Reshaping a minibinder for a RimI-like acetylase

The surface that the binder covered was formed mainly by two helical stretches of the target and by nearby loops. It offered tyrosine, proline and alanine side chains, with polar and charged groups around them. The target was a ribosomal protein S18 acetylase RimI-like enzyme from Lewinellaceae, and its partner was a 94-residue minibinder.

Target sequence: MNVQIRQGTAADLPAVHKLVGELAAYVHATPQFTATQENYRADFADGFFHIIVAEDMATRQVIGMCLYNFVYSTWKGRMIYLEDFVLQPAYRRQGIGQRLWDVLKERGRERGCKLLKWQIVDSNTEAMKFYAAQDAVIEDNWYNGKLTL

Starting binder: GEEEAEELLAEFLAIYEYFAGDDGDDDDEEYDREVAEAARAMASDPEGREEMREFLAAFEENAGDEDRAFALYAPFNWKVLTFGARWEEEQRRR

In silico complex, binder last:
């Protein structure tokens, strides 16, 4: 299987939006997935987020991605934040997830980031296994606060 | 009916086994069970059965090209898993 990992562009946004929608459906979060493809196009152009994509070179389909942005910690300095990490299930266990993760870490290092940060829903045992293998610190003693604006 | 549902399920699971045939490296038993349960739920649902029938027909037309056959299988496998997850969530909300 020939998969390329590369920086995503605006042309990839429809495929990225579809992958996010498929993940949302799988985890029962479809009502929370309200951002449109037009939102993605405009906000990507404004630099609100970046994408790394995994492309199957036999079909030219985007089959996985990382969506990330840069944020700041008053204690640690620059951080890279992973918003979504999606890989179609049939492509798992072939090292593609690790390749996406490694490129994500490099994008953080290129910007002088001191920390890669993300959130995991506590029922996602497969993701937990992946992150445990990365020597990540997983904290479970903070509340996640949200307020609709 | 039930006979068609079982036939479609068996055909899908044979395709799944073909592409997922490496079972030595991780917690494959739980994943295999999730796929099988999801596929059974899908094949037992009239609309899910139609989608499975359409997938199997398209897959058979492309069976001579393994890359194209896999490209059909991969997104459908995710639809199967999503169908199963939606069904389980509906049971929990009762």
């Amino acid at each position: 299987m020939n998969v390329q990992i590369r920086q995503g562009t605006a042309a990839d946004l429809p495929a990225v939006h579809k992958l996010v929608g498929e993940l949302a459906a799988y985890v029962h979060a479809t009502p929370q997935f309200t951002a449109t493809q037009e939102n993605y196009r405009a906000d990507f152009a404004d630099g609100f987020f970046h994408i790394i994509v995994a492309e199957d070179m036999a079909t030219r389909q985007v089959i996985g991605m990382c969506l990330y942005n840069f944020v700041y910690s008053t204690w640690k300095g620059r951080m890279i934040y992973l918003e979504d990490f999606v890989l179609q299930p049939a492509y798992r266990r072939q090292g593609i997830g690790q390749r996406l993760w490694d490129v994500l870490k490099e994008r953080g290092r290129e910007r002088g980031c001191k920390l890669l940060k993300w959130q995991i829903v506590d029922s996602n045992t497969e993701a937990m296994k992946f992150y445990a293998a990365q020597d990540a610190v997983i904290e479970d003693n903070w509340y996640n606060g949200k307020l609709t604006l | 009916g039930e006979e068609e549902a079982e036939e479609l399920l068996a055909e899908f699971l044979a395709i799944y086994e073909y592409f997922a045939g490496d079972d030595g490296d991780d917690d494959d038993e739980e994943y295999d069970r999730e796929v099988a349960e999801a596929a059974r739920a899908m094949a037992s649902d009239p609309e899910g059965r139609e989608e499975m029938r359409e997938f199997l027909a398209a897959f058979e037309e492309n069976a001579g090209d393994e890359d194209r056959a896999f490209a059909l299988y991969a997104p459908f496998n995710w639809k199967v898993l999503t169908f199963g997850a939606r069904w389980e969530e509906e049971q929990r909300r009762r």

All structures, and the effect of each replacement, were inferred by computation rather than measured. At the start, the binder's helix 4 lay across the target's Tyr26, Pro89, Ala90 and Tyr91, while helix 2 added polar contacts. Each candidate was made from the incumbent, the best design so far, and compared with it.

The D28N/Y31M/R86F candidate was predicted to bind worse and was dropped. In helix 2, binder Asp28 had formed a salt bridge with target Arg93, and binder Tyr31 had grazed target Pro89. In helix 4, binder Arg86 had just reached target His28. The candidate could not be placed reliably on the target. Losing the salt bridge's negative charge was a plausible cause, but the three replacements could not be separated.

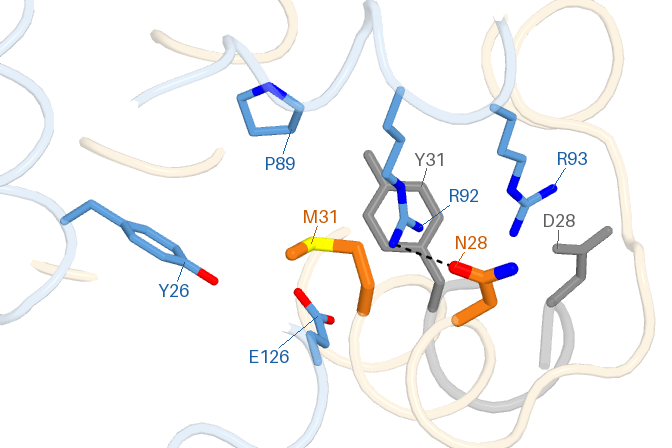
D28N and Y31M with target Tyr26, Pro89, Arg92, Arg93 and Glu126, showing old side chains in gray, new ones in orange and target residues in blue. The close-ups each come from a single predicted structure, whose polar contacts are dashed; the description keeps to bonds found in a majority of the models.

With R86M, the predicted complex was about as tight as the incumbent's, and the replacement was not kept. Binder Met86 brushed target His28, as the arginine had, and also target Ala25. The positive charge seemed to contribute little at this edge.

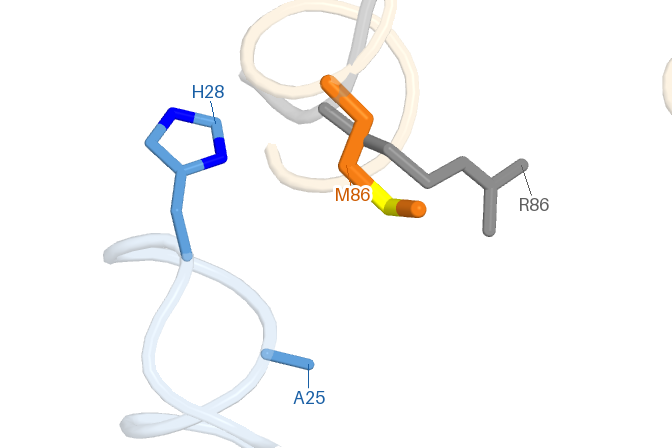
R86M with target Ala25 and His28.

D67F was expected to leave the binder less able to bind. Asp67, in the binder's helix 4, had rested against target Ala58, and with phenylalanine no dependable arrangement emerged. The ring may have been too bulky beside that loop.

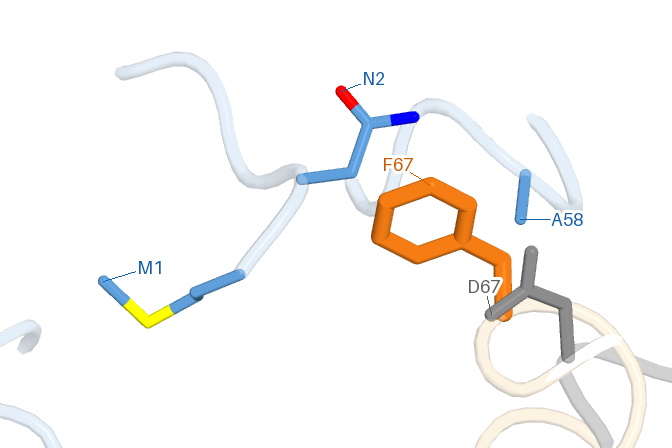
D67F with target Met1, Asn2 and Ala58.

Once R92L was introduced, the modelled interaction weakened. Binder Arg92, in helix 4, had made no lasting contact with the target, and the candidate's position was uncertain, so the contacts did not explain the loss.

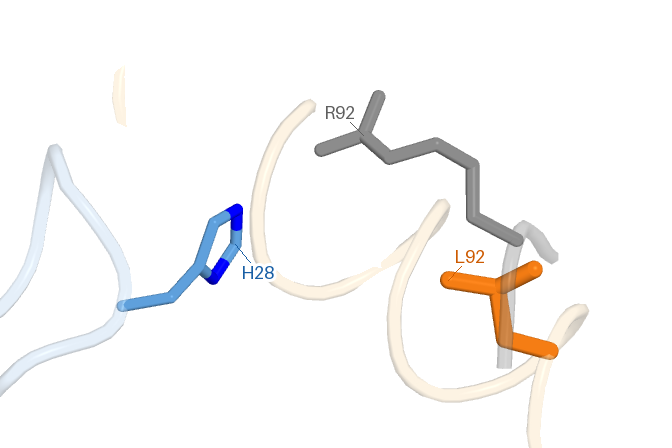
R92L, laid onto the earlier design's pose, with target His28.

The computed effect of E34M was unfavorable for binding. Binder Glu34 had reached from helix 2 to hydrogen bond with target Tyr26, and the candidate had no well-defined placement. A carboxylate is a good partner for a tyrosine hydroxyl and methionine a poor one, which probably mattered here.

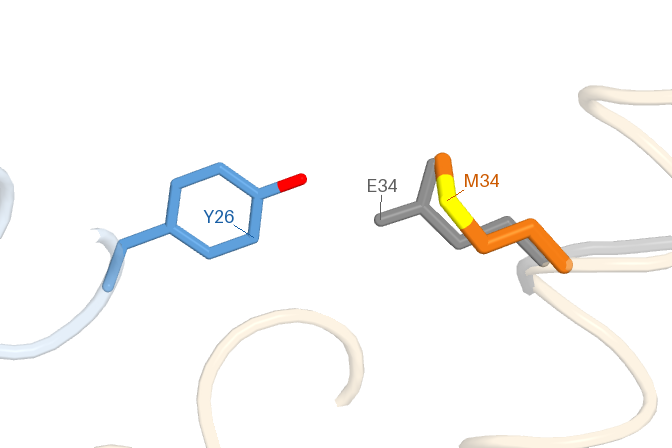
E34M, laid onto the earlier design's pose, with target Tyr26.

For D67N/T82I, predicted binding came out roughly level with the incumbent, which stayed. Binder Asn67 only skimmed target Ala58, where the aspartate had packed. Binder Thr82 had lain against target Ala25 and Tyr26, whereas the isoleucine met target Glu22. Nearby, binder Trp78 gained a hydrogen bond to target Glu22 and contact with Tyr26, but left the target's Leu23 and Val86. Binder Ala85 lost its backbone hydrogen bond to target His28. Gains and losses may have cancelled.

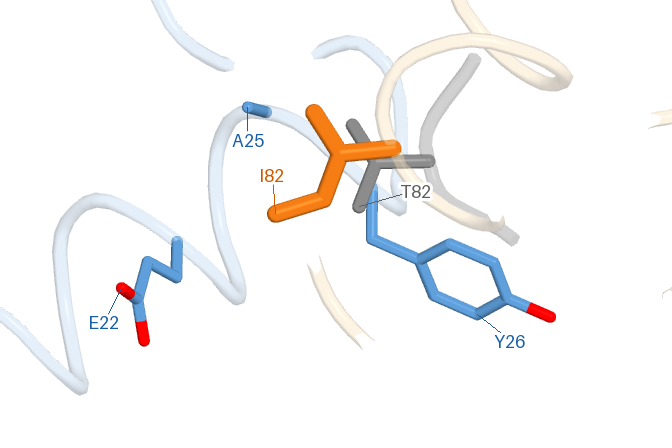
T82I with target Glu22, Ala25 and Tyr26.

The W78S candidate was discarded as a poorer predicted binder. From helix 4, binder Trp78 had spanned the target's Glu22, Leu23, Val86, Gln88 and Pro89, linking both sides of the site. Serine is far too small to do that, which likely explained why no convincing complex formed.

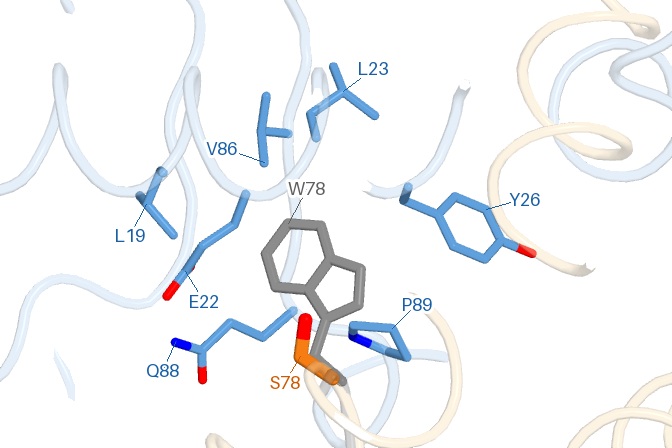
W78S, laid onto the earlier design's pose, with target Leu19, Glu22, Leu23, Tyr26, Val86, Gln88 and Pro89.

The complex bearing D22Y was predicted to be looser than the incumbent's. Asp22 sat in a binder loop with no regular hold on the target, and the candidate could not be positioned with confidence. No interface contact accounted for this result.

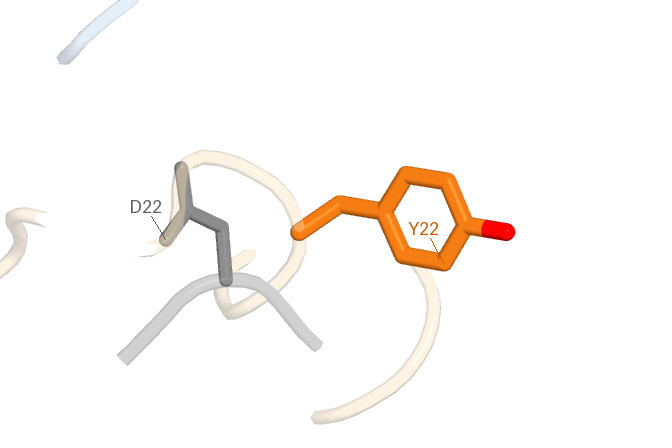
D22Y, with no target residue close enough to be drawn.

N77Q/R86Q was expected to leave the binder better able to bind, and it became the incumbent. Binder Asn77 had hardly reached target Pro89 and Ala90. Glutamine, one methylene longer, settled against Ala90 and hydrogen bonded to its backbone. Binder Gln86 lightly touched target Ala25 and His28, while the backbone bond from binder Ala85 to His28 disappeared. The longer reach at position 77 was an appealing explanation, though neither replacement was tried alone.

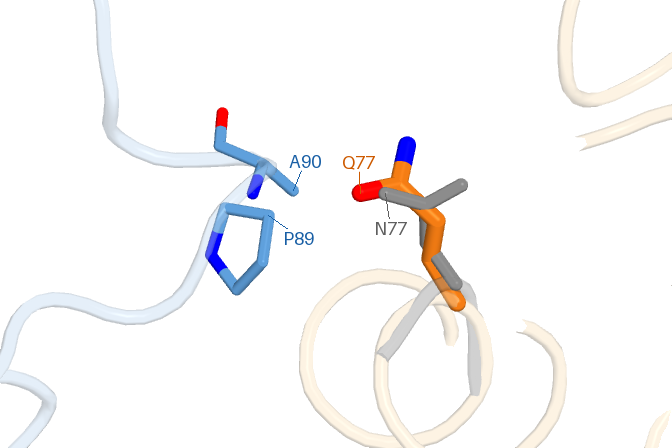
N77Q with target Pro89 and Ala90.

Once T82I was introduced on its own, the modelled interaction strengthened greatly, and the replacement was carried forward. Binder residue 82 shifted its packing from target Ala25 and Tyr26 to Glu22 and Ala25. Binder Trp78 again gave up target Leu23 and Val86 and hydrogen bonded to Glu22. Binder Asp67 exchanged its contact with target Ala58 for a hydrogen bond to the backbone of target Met1.

Isoleucine keeps threonine's branching but has more nonpolar surface, which may have suited the carbon stem of the target's glutamate. The same replacement had brought no gain alongside D67N, so perhaps that partner had masked the benefit, or the benefit depended on the newly added glutamines.

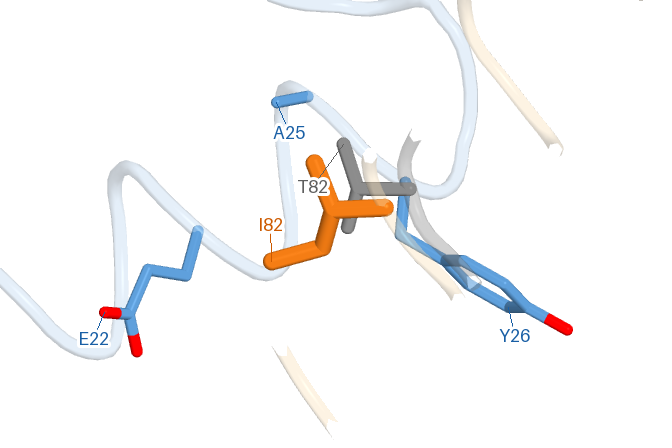
T82I with target Glu22, Ala25 and Tyr26.

The computed effect of A71V was strongly unfavorable. Binder Val71 leaned on target Thr59 just as the alanine had, gaining no partner, and binder Asp67 lost its bond to target Met1. In this setting, the extra bulk may have nudged that end of helix 4 out of place.

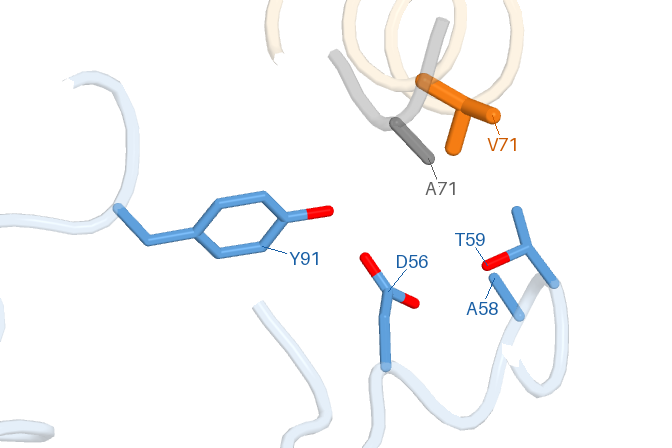
A71V with target Asp56, Ala58, Thr59 and Tyr91.

For A74E/L81I/Q86M, predicted binding showed a large loss, and no trustworthy placement was found. In the incumbent, binder Ala74 had sat against target Tyr91, binder Leu81 had covered target Tyr26 and Pro89, and binder Gln86 had come to hydrogen bond with the backbone of target Ala25. Glutamate put a charge where a methyl group had fitted, isoleucine changed the packing shape, and methionine could not donate that hydrogen bond. Any of these could have been responsible.

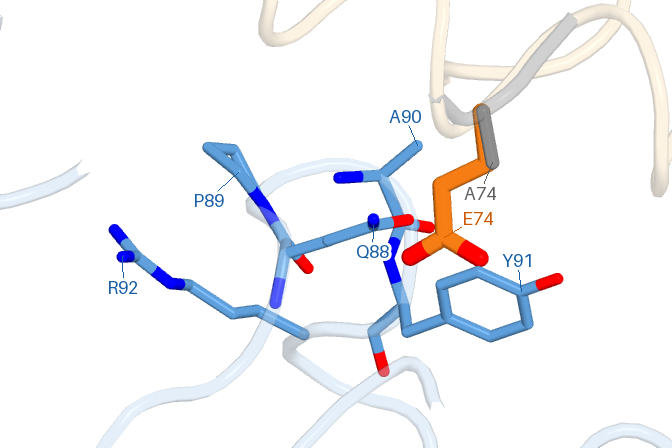
A74E, laid onto the earlier design's pose, with target Gln88, Pro89, Ala90, Tyr91 and Arg92.

The P75D candidate was predicted to bind better and was kept. Binder Pro75 had made glancing contact with target Gln61 and Gln88, and the aspartate only with Gln88, so the contacts did not explain the gain. Proline lacks the backbone NH used in helical hydrogen bonding, and removing it may have let helix 4 sit more regularly.

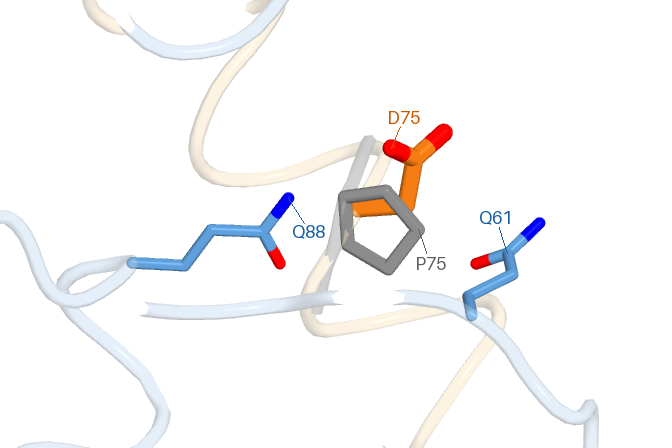
P75D with target Gln61 and Gln88.

With L81F/I82L/Q86N, the predicted complex was much looser than the incumbent's. Binder Phe81 retained leucine's partners, target Tyr26 and Pro89, and binder Leu82 kept target Glu22 while adding Tyr26. Binder Asn86, shorter than glutamine, lost the bond to the backbone of target Ala25. That missing bond or a poorer fit of the nonpolar pair may have been to blame, since touching the same residues does not ensure fitting them equally well.

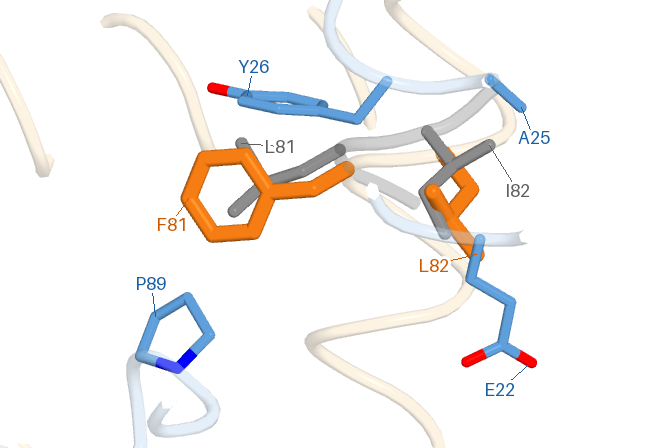
L81F and I82L with target Glu22, Ala25, Tyr26 and Pro89.

Q77M was expected to leave the binder far less able to bind. Binder Met77 lay against target Pro89 and Ala90 but could not reproduce glutamine's hydrogen bond to the Ala90 backbone. Elsewhere, binder Arg68 lost a bond to the backbone of target Ala58, and binder Tyr31 traded packing against target Pro89 for a bond to its backbone. Because methionine is similar in size to glutamine, this single replacement suggested that the amide mattered.

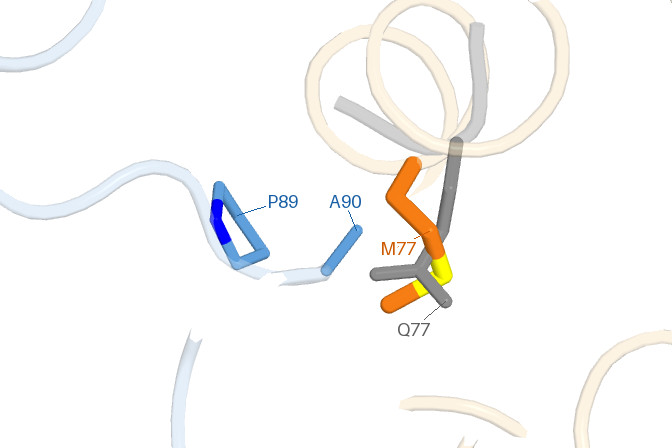
Q77M with target Pro89 and Ala90.

For Y31F/A71V/D75A, predicted binding showed a gain over the incumbent, and all three replacements were kept. Binder Phe31 rested on target Pro89 as the tyrosine had, and binder Ala75, like the aspartate, only grazed target Gln88. Binder Val71 now reached target Asp56 and Gln61 as well as Thr59. Binder Arg68 and Ile82 gained packing against target Thr59 and Tyr26 respectively, while binder Trp78 left target Gln88.

Valine at position 71 had been costly earlier, so its size alone could not have been the problem. Proline had then stood one turn away at position 75, and its removal may have let the valine fit, although no candidate isolated that effect.

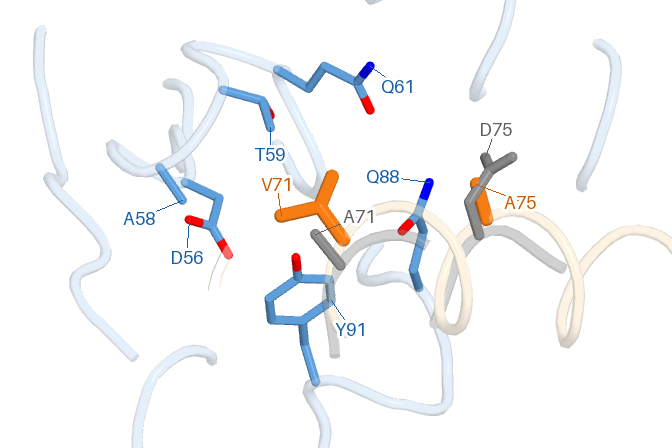
A71V and D75A with target Asp56, Ala58, Thr59, Gln61, Gln88 and Tyr91.

This candidate was the best overall and differed from the start by Y31F/A71V/P75A/N77Q/T82I/R86Q. It was predicted to bind far better than the starting binder, through a confidently modelled interface.

Final binder: GEEEAEELLAEFLAIYEYFAGDDGDDDDEEFDREVAEAARAMASDPEGREEMREFLAAFEENAGDEDRAFVLYAAFQWKVLIFGAQWEEEQRRR

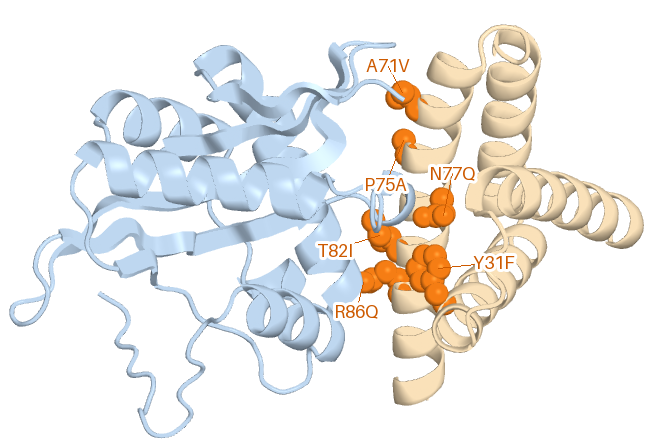
The whole final complex, with the target in pale blue, the binder in pale orange and the side chains that differ from the start as orange spheres.

The predictions favored a binder whose helix 4 presented a closely fitted nonpolar face. Its center was a large aromatic, Trp78, spanning target Glu22, Tyr26 and Pro89 and hydrogen bonding to the glutamate, with binder Leu81 and Ile82 beside it. Binder Phe70 and the small Ala74 covered target Tyr91. Glutamines at binder positions 77 and 86 had the length and chemistry to bond with the target backbone at Ala90 and Ala25. On helix 2, the favored design kept acidic residues at 28 and 34 for target Arg93 and Tyr26, and an aromatic ring at 31 for target Pro89.

The predictions argued against shrinking binder Trp78, putting methionine at 34 or 77, or placing a bulky ring at 67. Hydrophobic replacements at binder positions 22 and 92 also fared poorly, although the original residues had no steady target partner. Position 75 was better without proline, and valine at 71 was favored only in the company of Phe31 and Ala75, a reason to retest a rejected replacement once its neighbors have changed.